Reshaping a nanobody against CheY

The target is the chemotaxis protein CheY from Prochlorothrix hollandica: MTQTILVVDDQSHIRFLLEKVLEPLRREGVLVVTAVNGFDALKLAEILRPQLIFLDILLPKLDGFEVCRRIKQEQEMTDTYVAFVTAKGEEGDVEEGLAVGGDRYITKPFDPDAILKLALEVLHLSLSPMPEPPF

The starting binder is a 116-residue nanobody: EVKLVESGGGLVQPGGSLRLSCAASGSLSDFLLIGWYRQTPGKQRDLVADIISNGETFYGDSVKGRFTISRDNTKNTVYLQMNSLKPEDTAVYYCYGMMRRGPQYWGQGTQVTVSS

Backbone model:
Amino acid sequence: MTQTILVVDDQSHIRFLLEKVLEPLRREGVLVVTAVNGFDALKLAEILRPQLIFLDILLPKLDGFEVCRRIKQEQEMTDTYVAFVTAKGEEGDVEEGLAVGGDRYITKPFDPDAILKLALEVLHLSLSPMPEPPF
Amino acid sequence: EVKLVESGGGLVQPGGSLRLSCAASGSLSDFLLIGWYRQTPGKQRDLVADIISNGETFYGDSVKGRFTISRDNTKNTVYLQMNSLKPEDTAVYYCYGMMRRGPQYWGQGTQVTVSS
């Protein structure tokens, strides 16, 4: 069974960064899929049943809090790990994320090593030894 | 060692302009993203602008149309041109960079003060 990570952010540079940070997982057979708004995220979550979602809150059409709530509470996908990755970092924002069932809250800018470590832990993977980076 | 060094801050009147520079000790091509955050005391840092390795640029809502980020790969330097400055732009401006691996890289910060 192919494990899937869904990345949801309307900003192309954030999707670019997360895809690049998660690239080692693609080499391990993980499917990394992106969405640009909340409705597309819900559709892809239902179809793909991802193990991990990186979810921005500030999304067009349907915000990330409501996306998470629908996934966790209405669709009952309680075994899908939802990590918010967002510019919203105020205390009330974090509390709302937990209330709708979010599993982790990460404020932008994020730490690349922390993102990769979280993904490995959630998917129960370890990376093979890698050569030195080309850069 | 990777270092980011800001320059160009200072005091300016409302409506004025400043140009910030961020010099990288290595090649700019090593960064997936490089750009600017700003912070006022007691508040969270805000994205000002960034540029990713493919040249695409992004701006915070409060600065769109007034600020322009650019880079000069031959000088390993990223610039932030700040026009039509407002008192609300007063902050410490930090150069910030991200590579595929490693920590977040931050400069020491440079003060920009906009007051009449």
């Amino acid at each position: 069974m192919t494990q899937t990570i869904l990345v949801v952010d309307d900003q192309s540079h954030i999707r670019f960064l997360l895809e690049k940070v998660l690239e080692p997982l693609r080499r391990e057979g993980v499917l990394v899929v992106t969405a640009v708004n909340g409705f597309d995220a819900l559709k892809l979550a239902e179809i793909l049943r991802p193990q991990l979602i990186f979810l921005d809150i500030l999304l067009p059409k349907l915000d990330g809090f409501e996306v998470c709530r629908r996934i966790k509470q209405e669709q009952e996908m309680t075994d899908t790990y939802v990590a918010f990755v967002t510019a919203k970092g105020e205390e009330g924002d974090v509390e709302e994320g937990l209330a709708v069932g979010g599993d982790r809250y990460i404020t932008k800018p994020f730490d690349p090593d922390a993102i990769l470590k979280l993904a490995l832990e959630v998917l129960h993977l370890s990376l093979s030894p890698m050569p030195e980076p080309p850069f | 060692e990777v270092k980011l060094v800001e320059s160009g801050g200072g005091l300016v009147q409302p409506g004025g302009s400043l140009r910030l520079s961020c010099a990288a000790s290595g090649s700019l091509s090593d960064f997936l993203l490089i750009g600017w955050y700003r912070q006022t005391p007691g508040k969270q840092r805000d994205l000002v602008a960034d540029i990713i390795s493919n040249g695409e640029t992004f701006y915070g809502d409060s600065v769109k149309g007034r600020f322009t980020i650019s880079r000069d790969n031959t000088k390993n330097t990223v610039y932030l041109q700040m026009n039509s400055l407002k008192p609300e732009d007063t902050a410490v401006y930090y150069c910030y960079g991200m590579m595929r691996r490693g920590p977040q890289y931050w400069g020491q910060g440079t003060q920009v003060t906009v007051s009449s």

The site joins a helical stretch of CheY, from Ser12 to Pro24, with the Lys108 to Asp111 loop and the helix that follows. The nanobody's CDR1 rests on Leu17 and Lys20, and CDR2 on His13 and Phe16. CDR3 reaches across both parts, while framework residues gather around Pro109. Numbering runs sequentially along each chain, without an antibody scheme.

All structures and outcomes here are computed predictions, with nothing measured at the bench. Each trial mutates the incumbent, the best design so far, and is compared with it. Mutations always refer to the binder.

Trial 1. With D30V+E56N, the modelled interface deteriorates sharply. Asp30 in CDR1 has no steady contact, and Glu56 in CDR2 only grazes the target's Ser12, yet the variant cannot be placed reliably. These sparse contacts do not explain the loss, and the starting design stays.

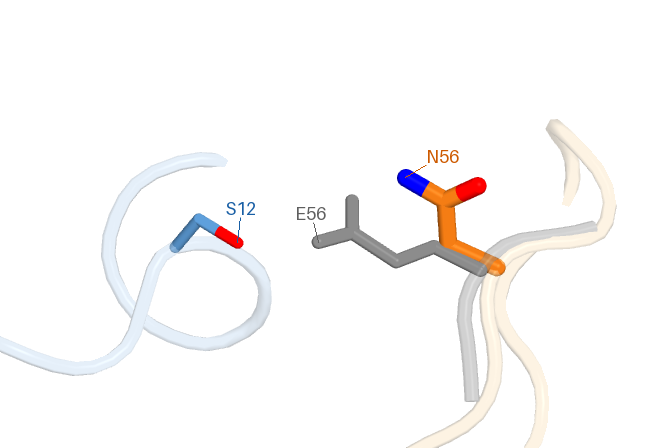
E56N beside Ser12, with the old side chain in gray, the new one in orange and the target in blue. The close-ups each come from a single predicted structure, whose polar contacts are dashed; the discussion ignores those that don't recur across predictions.

Trial 2. L32M+Q104R is expected to be a weaker binder. In the incumbent, Leu32 lies against CheY's Leu17 and Lys20, and Gln104 in CDR3 hydrogen bonds to the backbone of its Pro109 and Phe110. The variant's position is uncertain, but a long, charged arginine may fit poorly against that loop.

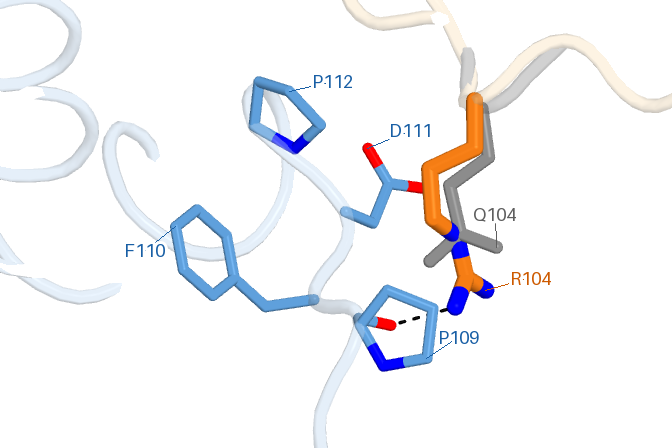
Q104R with target residues Pro109, Phe110, Asp111 and Pro112.

Trial 3. M98W+Q104M is predicted to be harmless but no help, so the incumbent stays. In CDR3, Trp98 keeps methionine's contacts with the target's Leu17 and Pro112, trading Phe110 for Lys20 and Val21. Met104 gives up glutamine's hydrogen bonds and leans on Pro112. The binder's Leu32 also loses Leu17, and Tyr96 loses Pro109, so gains and losses may cancel.

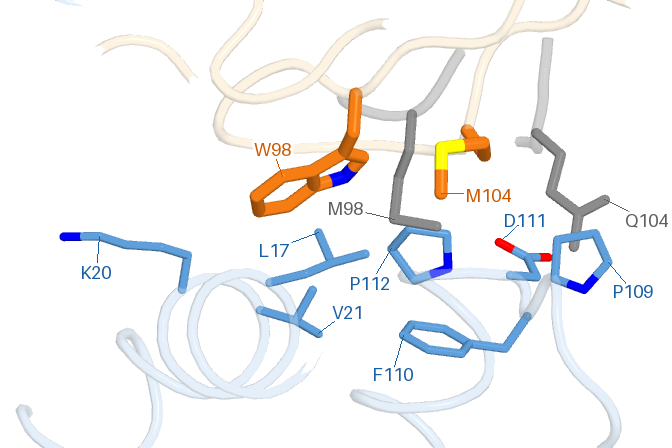
M98W+Q104M among target residues Leu17, Lys20, Val21 and Pro109 to Pro112.

Trial 4. L32F+L33W is predicted to be very harmful. Both CDR1 leucines normally sit on the target's Leu17, and with aromatics in their place no dependable binding arrangement emerges. Two large rings may crowd a spot that leucines already fill.

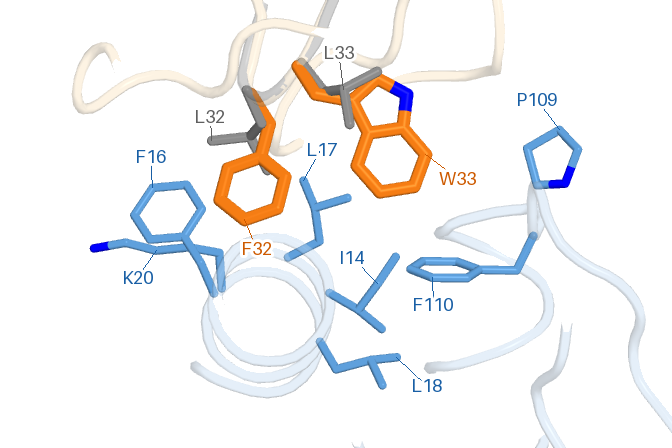
L32F+L33W laid onto the incumbent's pose, near target residues including Phe16, Leu17 and Lys20.

Trial 5. The pair L32V+Y96S makes the modelled interface deteriorate badly. Leu32 covers CheY's Leu17 and Lys20, while Tyr96 in CDR3 lies against its Pro109. The variant has no trustworthy placement, though shortening one side chain and making the other small and polar plausibly removes nonpolar contact at both spots.

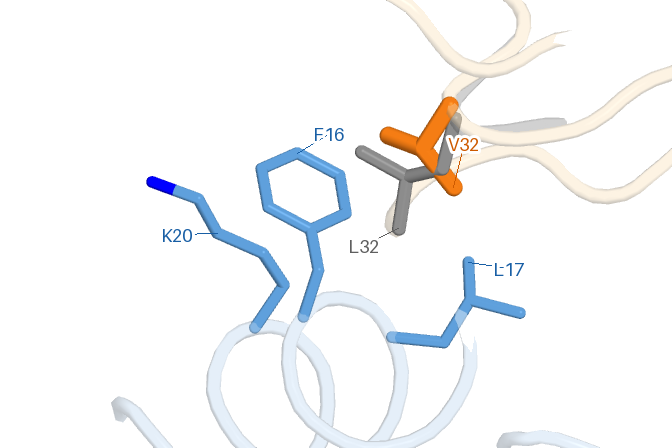
L32V laid onto the incumbent's pose, beside the target's Phe16, Leu17 and Lys20.

Trial 6. E56S+M98V is expected to be a far weaker binder, with no settled position on CheY. Met98 bridges the target's Leu17, Phe110 and Pro112. Tryptophan was tolerated there, so valine may be too short, although the light touch of Glu56 on Ser12 is altered as well.

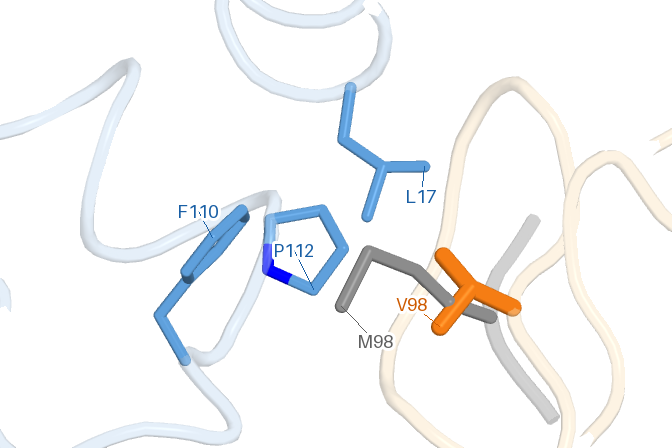
M98V laid onto the incumbent's pose, with the target's Leu17, Phe110 and Pro112.

Trial 7. Under D30Y+D50L, the modelled interface deteriorates severely and the docking becomes uncertain. Asp30 has no lasting partner, and Asp50 in CDR2 just brushes the target's His13. Leucine cannot offer that histidine a polar group, but such faint contacts leave the cause open.

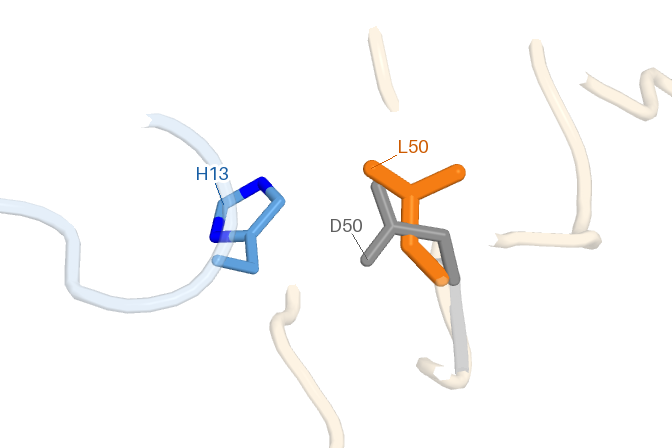
D50L laid onto the incumbent's pose, next to the target's His13.

Trial 8. E56Q+F58I is predicted to be strongly harmful, and the variant is not placed convincingly. Phe58 in CDR2 rests against CheY's His13, where branched isoleucine may be a poor substitute for a flat ring. Glu56, near Ser12, has now lost its charge in three steep declines, though never on its own.

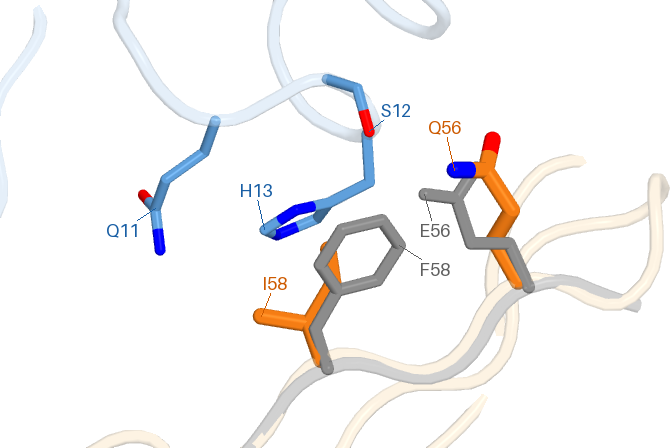
E56Q+F58I laid onto the incumbent's pose, near the target's Gln11, Ser12 and His13.

Trial 9. F58T+G102N is expected to bind much more weakly. The mutations remove the ring on the target's His13 and add a side chain to Gly102, whose backbone hydrogen bonds to the target's Asp113. No reliable complex results. Glycine allows backbone shapes that other residues resist, which this part of CDR3 may need.

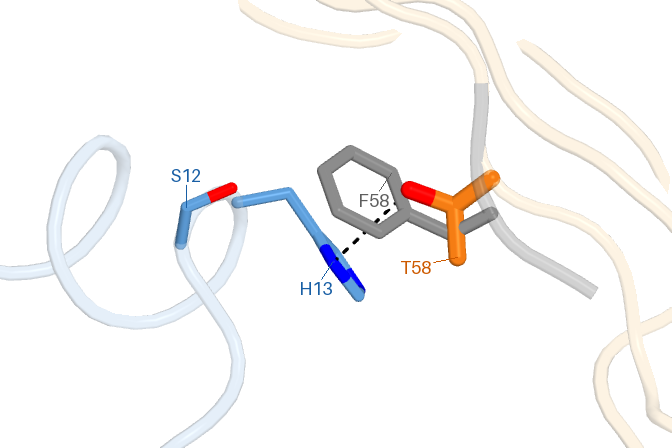
F58T near the target's Ser12 and His13.

Trial 10. With M99K+R100Q, the modelled interface improves, and both CDR3 mutations enter the incumbent. Arg100 had a salt bridge to CheY's Glu23 but also held its positive charge close to Lys20. Gln100 drops both interactions and keeps the hydrogen bond to the Lys20 backbone. Relief of repulsion may outweigh the lost bridge. Lys99, like the methionine before it, only skims Pro112, and its share is unknown.

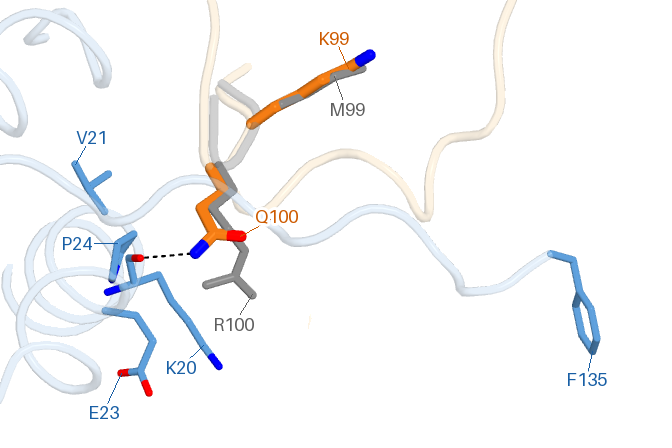
M99K+R100Q with target residues Lys20, Val21, Glu23, Pro24 and Phe135.

Trial 11. F58Y+G102F is predicted to do serious harm, leaving the binder's position unresolved. In the incumbent, Phe58 contacts the target's Ser12 and His13, and the Gly102 backbone bonds to Asp113. Tyrosine adds only a hydroxyl, so the bulky replacement for glycine is the likelier cause.

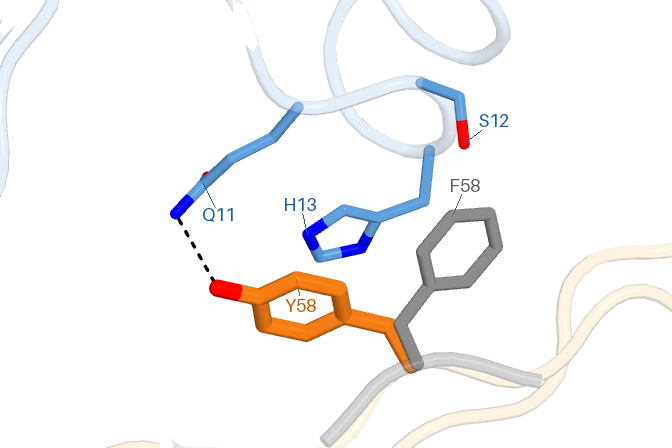
F58Y beside the target's Gln11, Ser12 and His13.

Trial 12. The modelled interface deteriorates with L32M+S53M. In CDR2, Met53 settles against CheY's Phe16, which serine hardly reached. However, Met32 keeps only Leu17 and Lys20, losing leucine's contact with Phe16, and the binder's Phe58 slips off Ser12. The new contact apparently does not repay these losses.

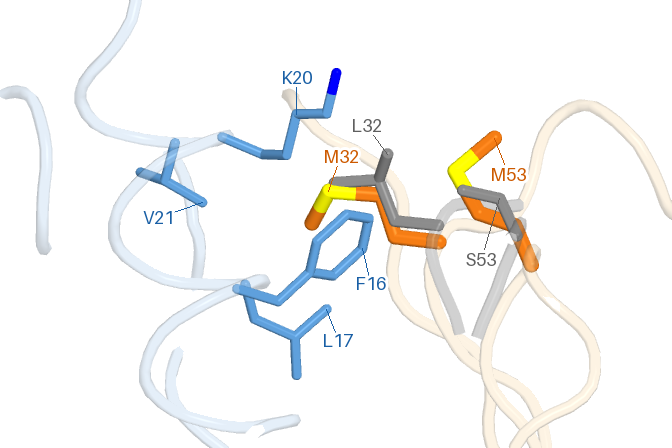
L32M+S53M with the target's Phe16, Leu17, Lys20 and Val21.

Trial 13. L33F+F58M is expected to be a much weaker binder. Phe33 still meets the target's Leu17, and Met58 keeps His13 while swapping Ser12 for Gln11. Elsewhere, the binder's Tyr96 gains a hydrogen bond to the Phe110 backbone, and Gln104 shifts its packing from Pro109 to Asp111. The contacts do not account for so large a drop, though ring loss at 58 and extra bulk at 33 both echo earlier declines.

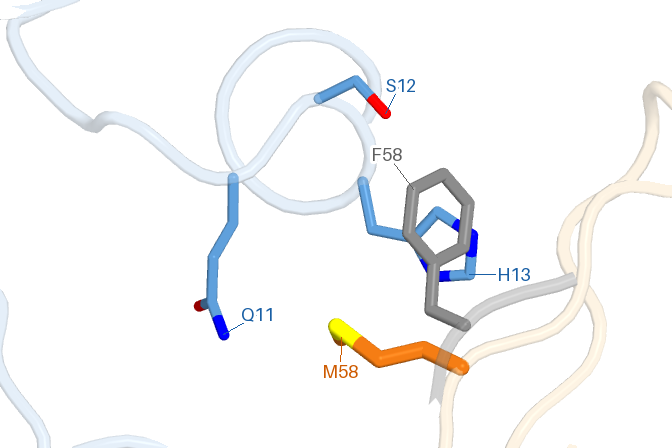
F58M near the target's Gln11, Ser12 and His13.

Trial 14. D50K+G102T is predicted to be highly damaging, and no credible placement is found. Asp50, which lies against CheY's His13 in the incumbent, has its charge reversed. Gly102, the backbone partner of Asp113, gains a branched side chain. Either change could be responsible.

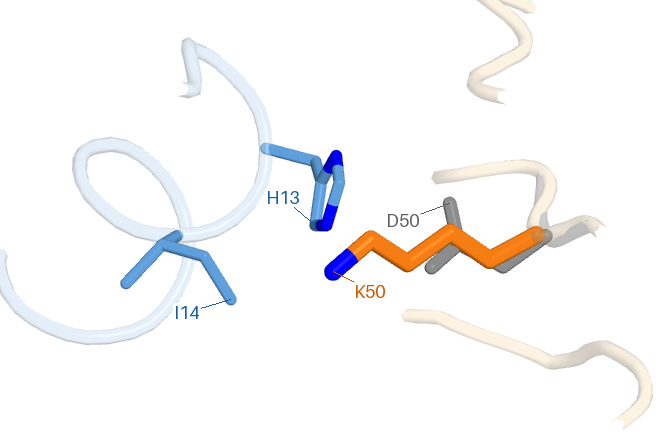
D50K laid onto the incumbent's pose, by the target's His13 and Ile14.

Trial 15. F58Y+Q104V is expected to be a stronger binder and becomes the incumbent. Tyr58 keeps a ring on the target's His13 and adds a hydrogen bond to Ser12. Val104 forfeits glutamine's bonds to the loop backbone but stays against Pro109, a reasonable partner for a compact nonpolar group. Neither mutation is isolated, but tyrosine's acceptance here points further toward G102F as the trouble in trial 11.

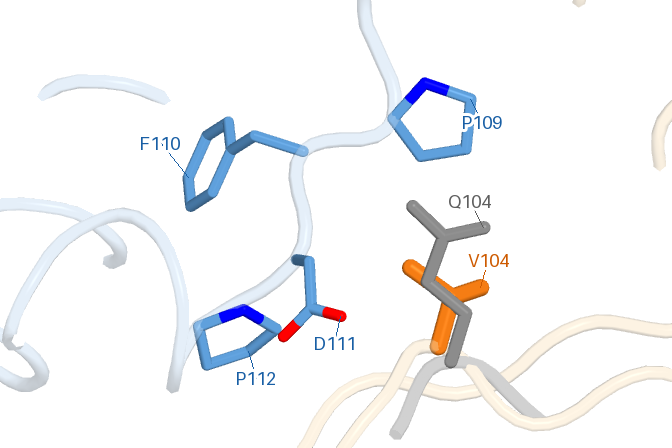
Q104V against the target's Pro109, Phe110, Asp111 and Pro112.

Trial 16. The modelled interface improves with I52T+Y96V, and both are kept. Thr52 in CDR2 retains isoleucine's contacts with CheY's His13 and Phe16, and Val96 stays on Pro109. Around them, the binder's Asn54 reaches Phe16, Glu56 bonds to Ser12, and Tyr58 moves its hydrogen bond to Gln11, while Met98 loses Phe110. The smaller side chains may let CDR2 seat more closely.

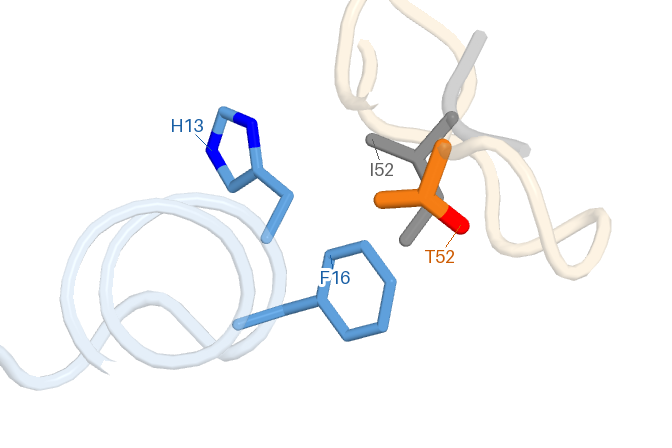
I52T with the target's His13 and Phe16.

The best design is the one from trial 16, carrying I52T+F58Y+Y96V+M99K+R100Q+Q104V. Its interface is modelled with confidence, and it is expected to be a far stronger binder than the start.

Its sequence is: EVKLVESGGGLVQPGGSLRLSCAASGSLSDFLLIGWYRQTPGKQRDLVADITSNGETYYGDSVKGRFTISRDNTKNTVYLQMNSLKPEDTAVYYCVGMKQRGPVYWGQGTQVTVSS

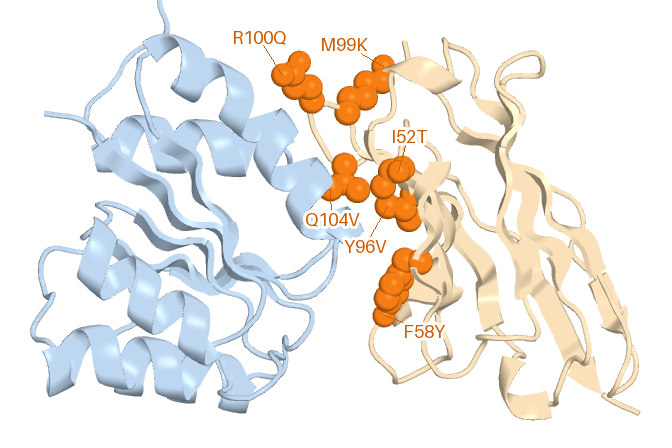
The whole final complex, with the target pale blue, the binder pale orange and side chains that differ from the start as orange spheres.

What does this target want? Every mutation came with a partner, so these are patterns in the predictions. Over CheY's Leu17, they favor leucines at binder positions 32 and 33 and a long nonpolar side chain at 98, with methionine retained and tryptophan tolerated. Around His13 and Phe16, they favor an aromatic ring at 58, ideally tyrosine, alongside Thr52 and the acidic Asp50 and Glu56. In the final model, those acids hydrogen bond to His13 and Ser12.

At the target's Pro109, the predictions favor compact valines at 96 and 104, supported by framework Tyr37 and Trp106. Near Lys20 they favor neutral glutamine at 100. The target's Asp113 is held by a salt bridge from Arg101, which was never varied, and by the backbone of Gly102.

The predictions argue against any side chain at 102, aromatics at 32 or 33, loss of the ring at 58, short valine at 98 and serine at 96. They also favor keeping the acids at 50 and 56, and even Asp30, whose role the contacts leave unexplained.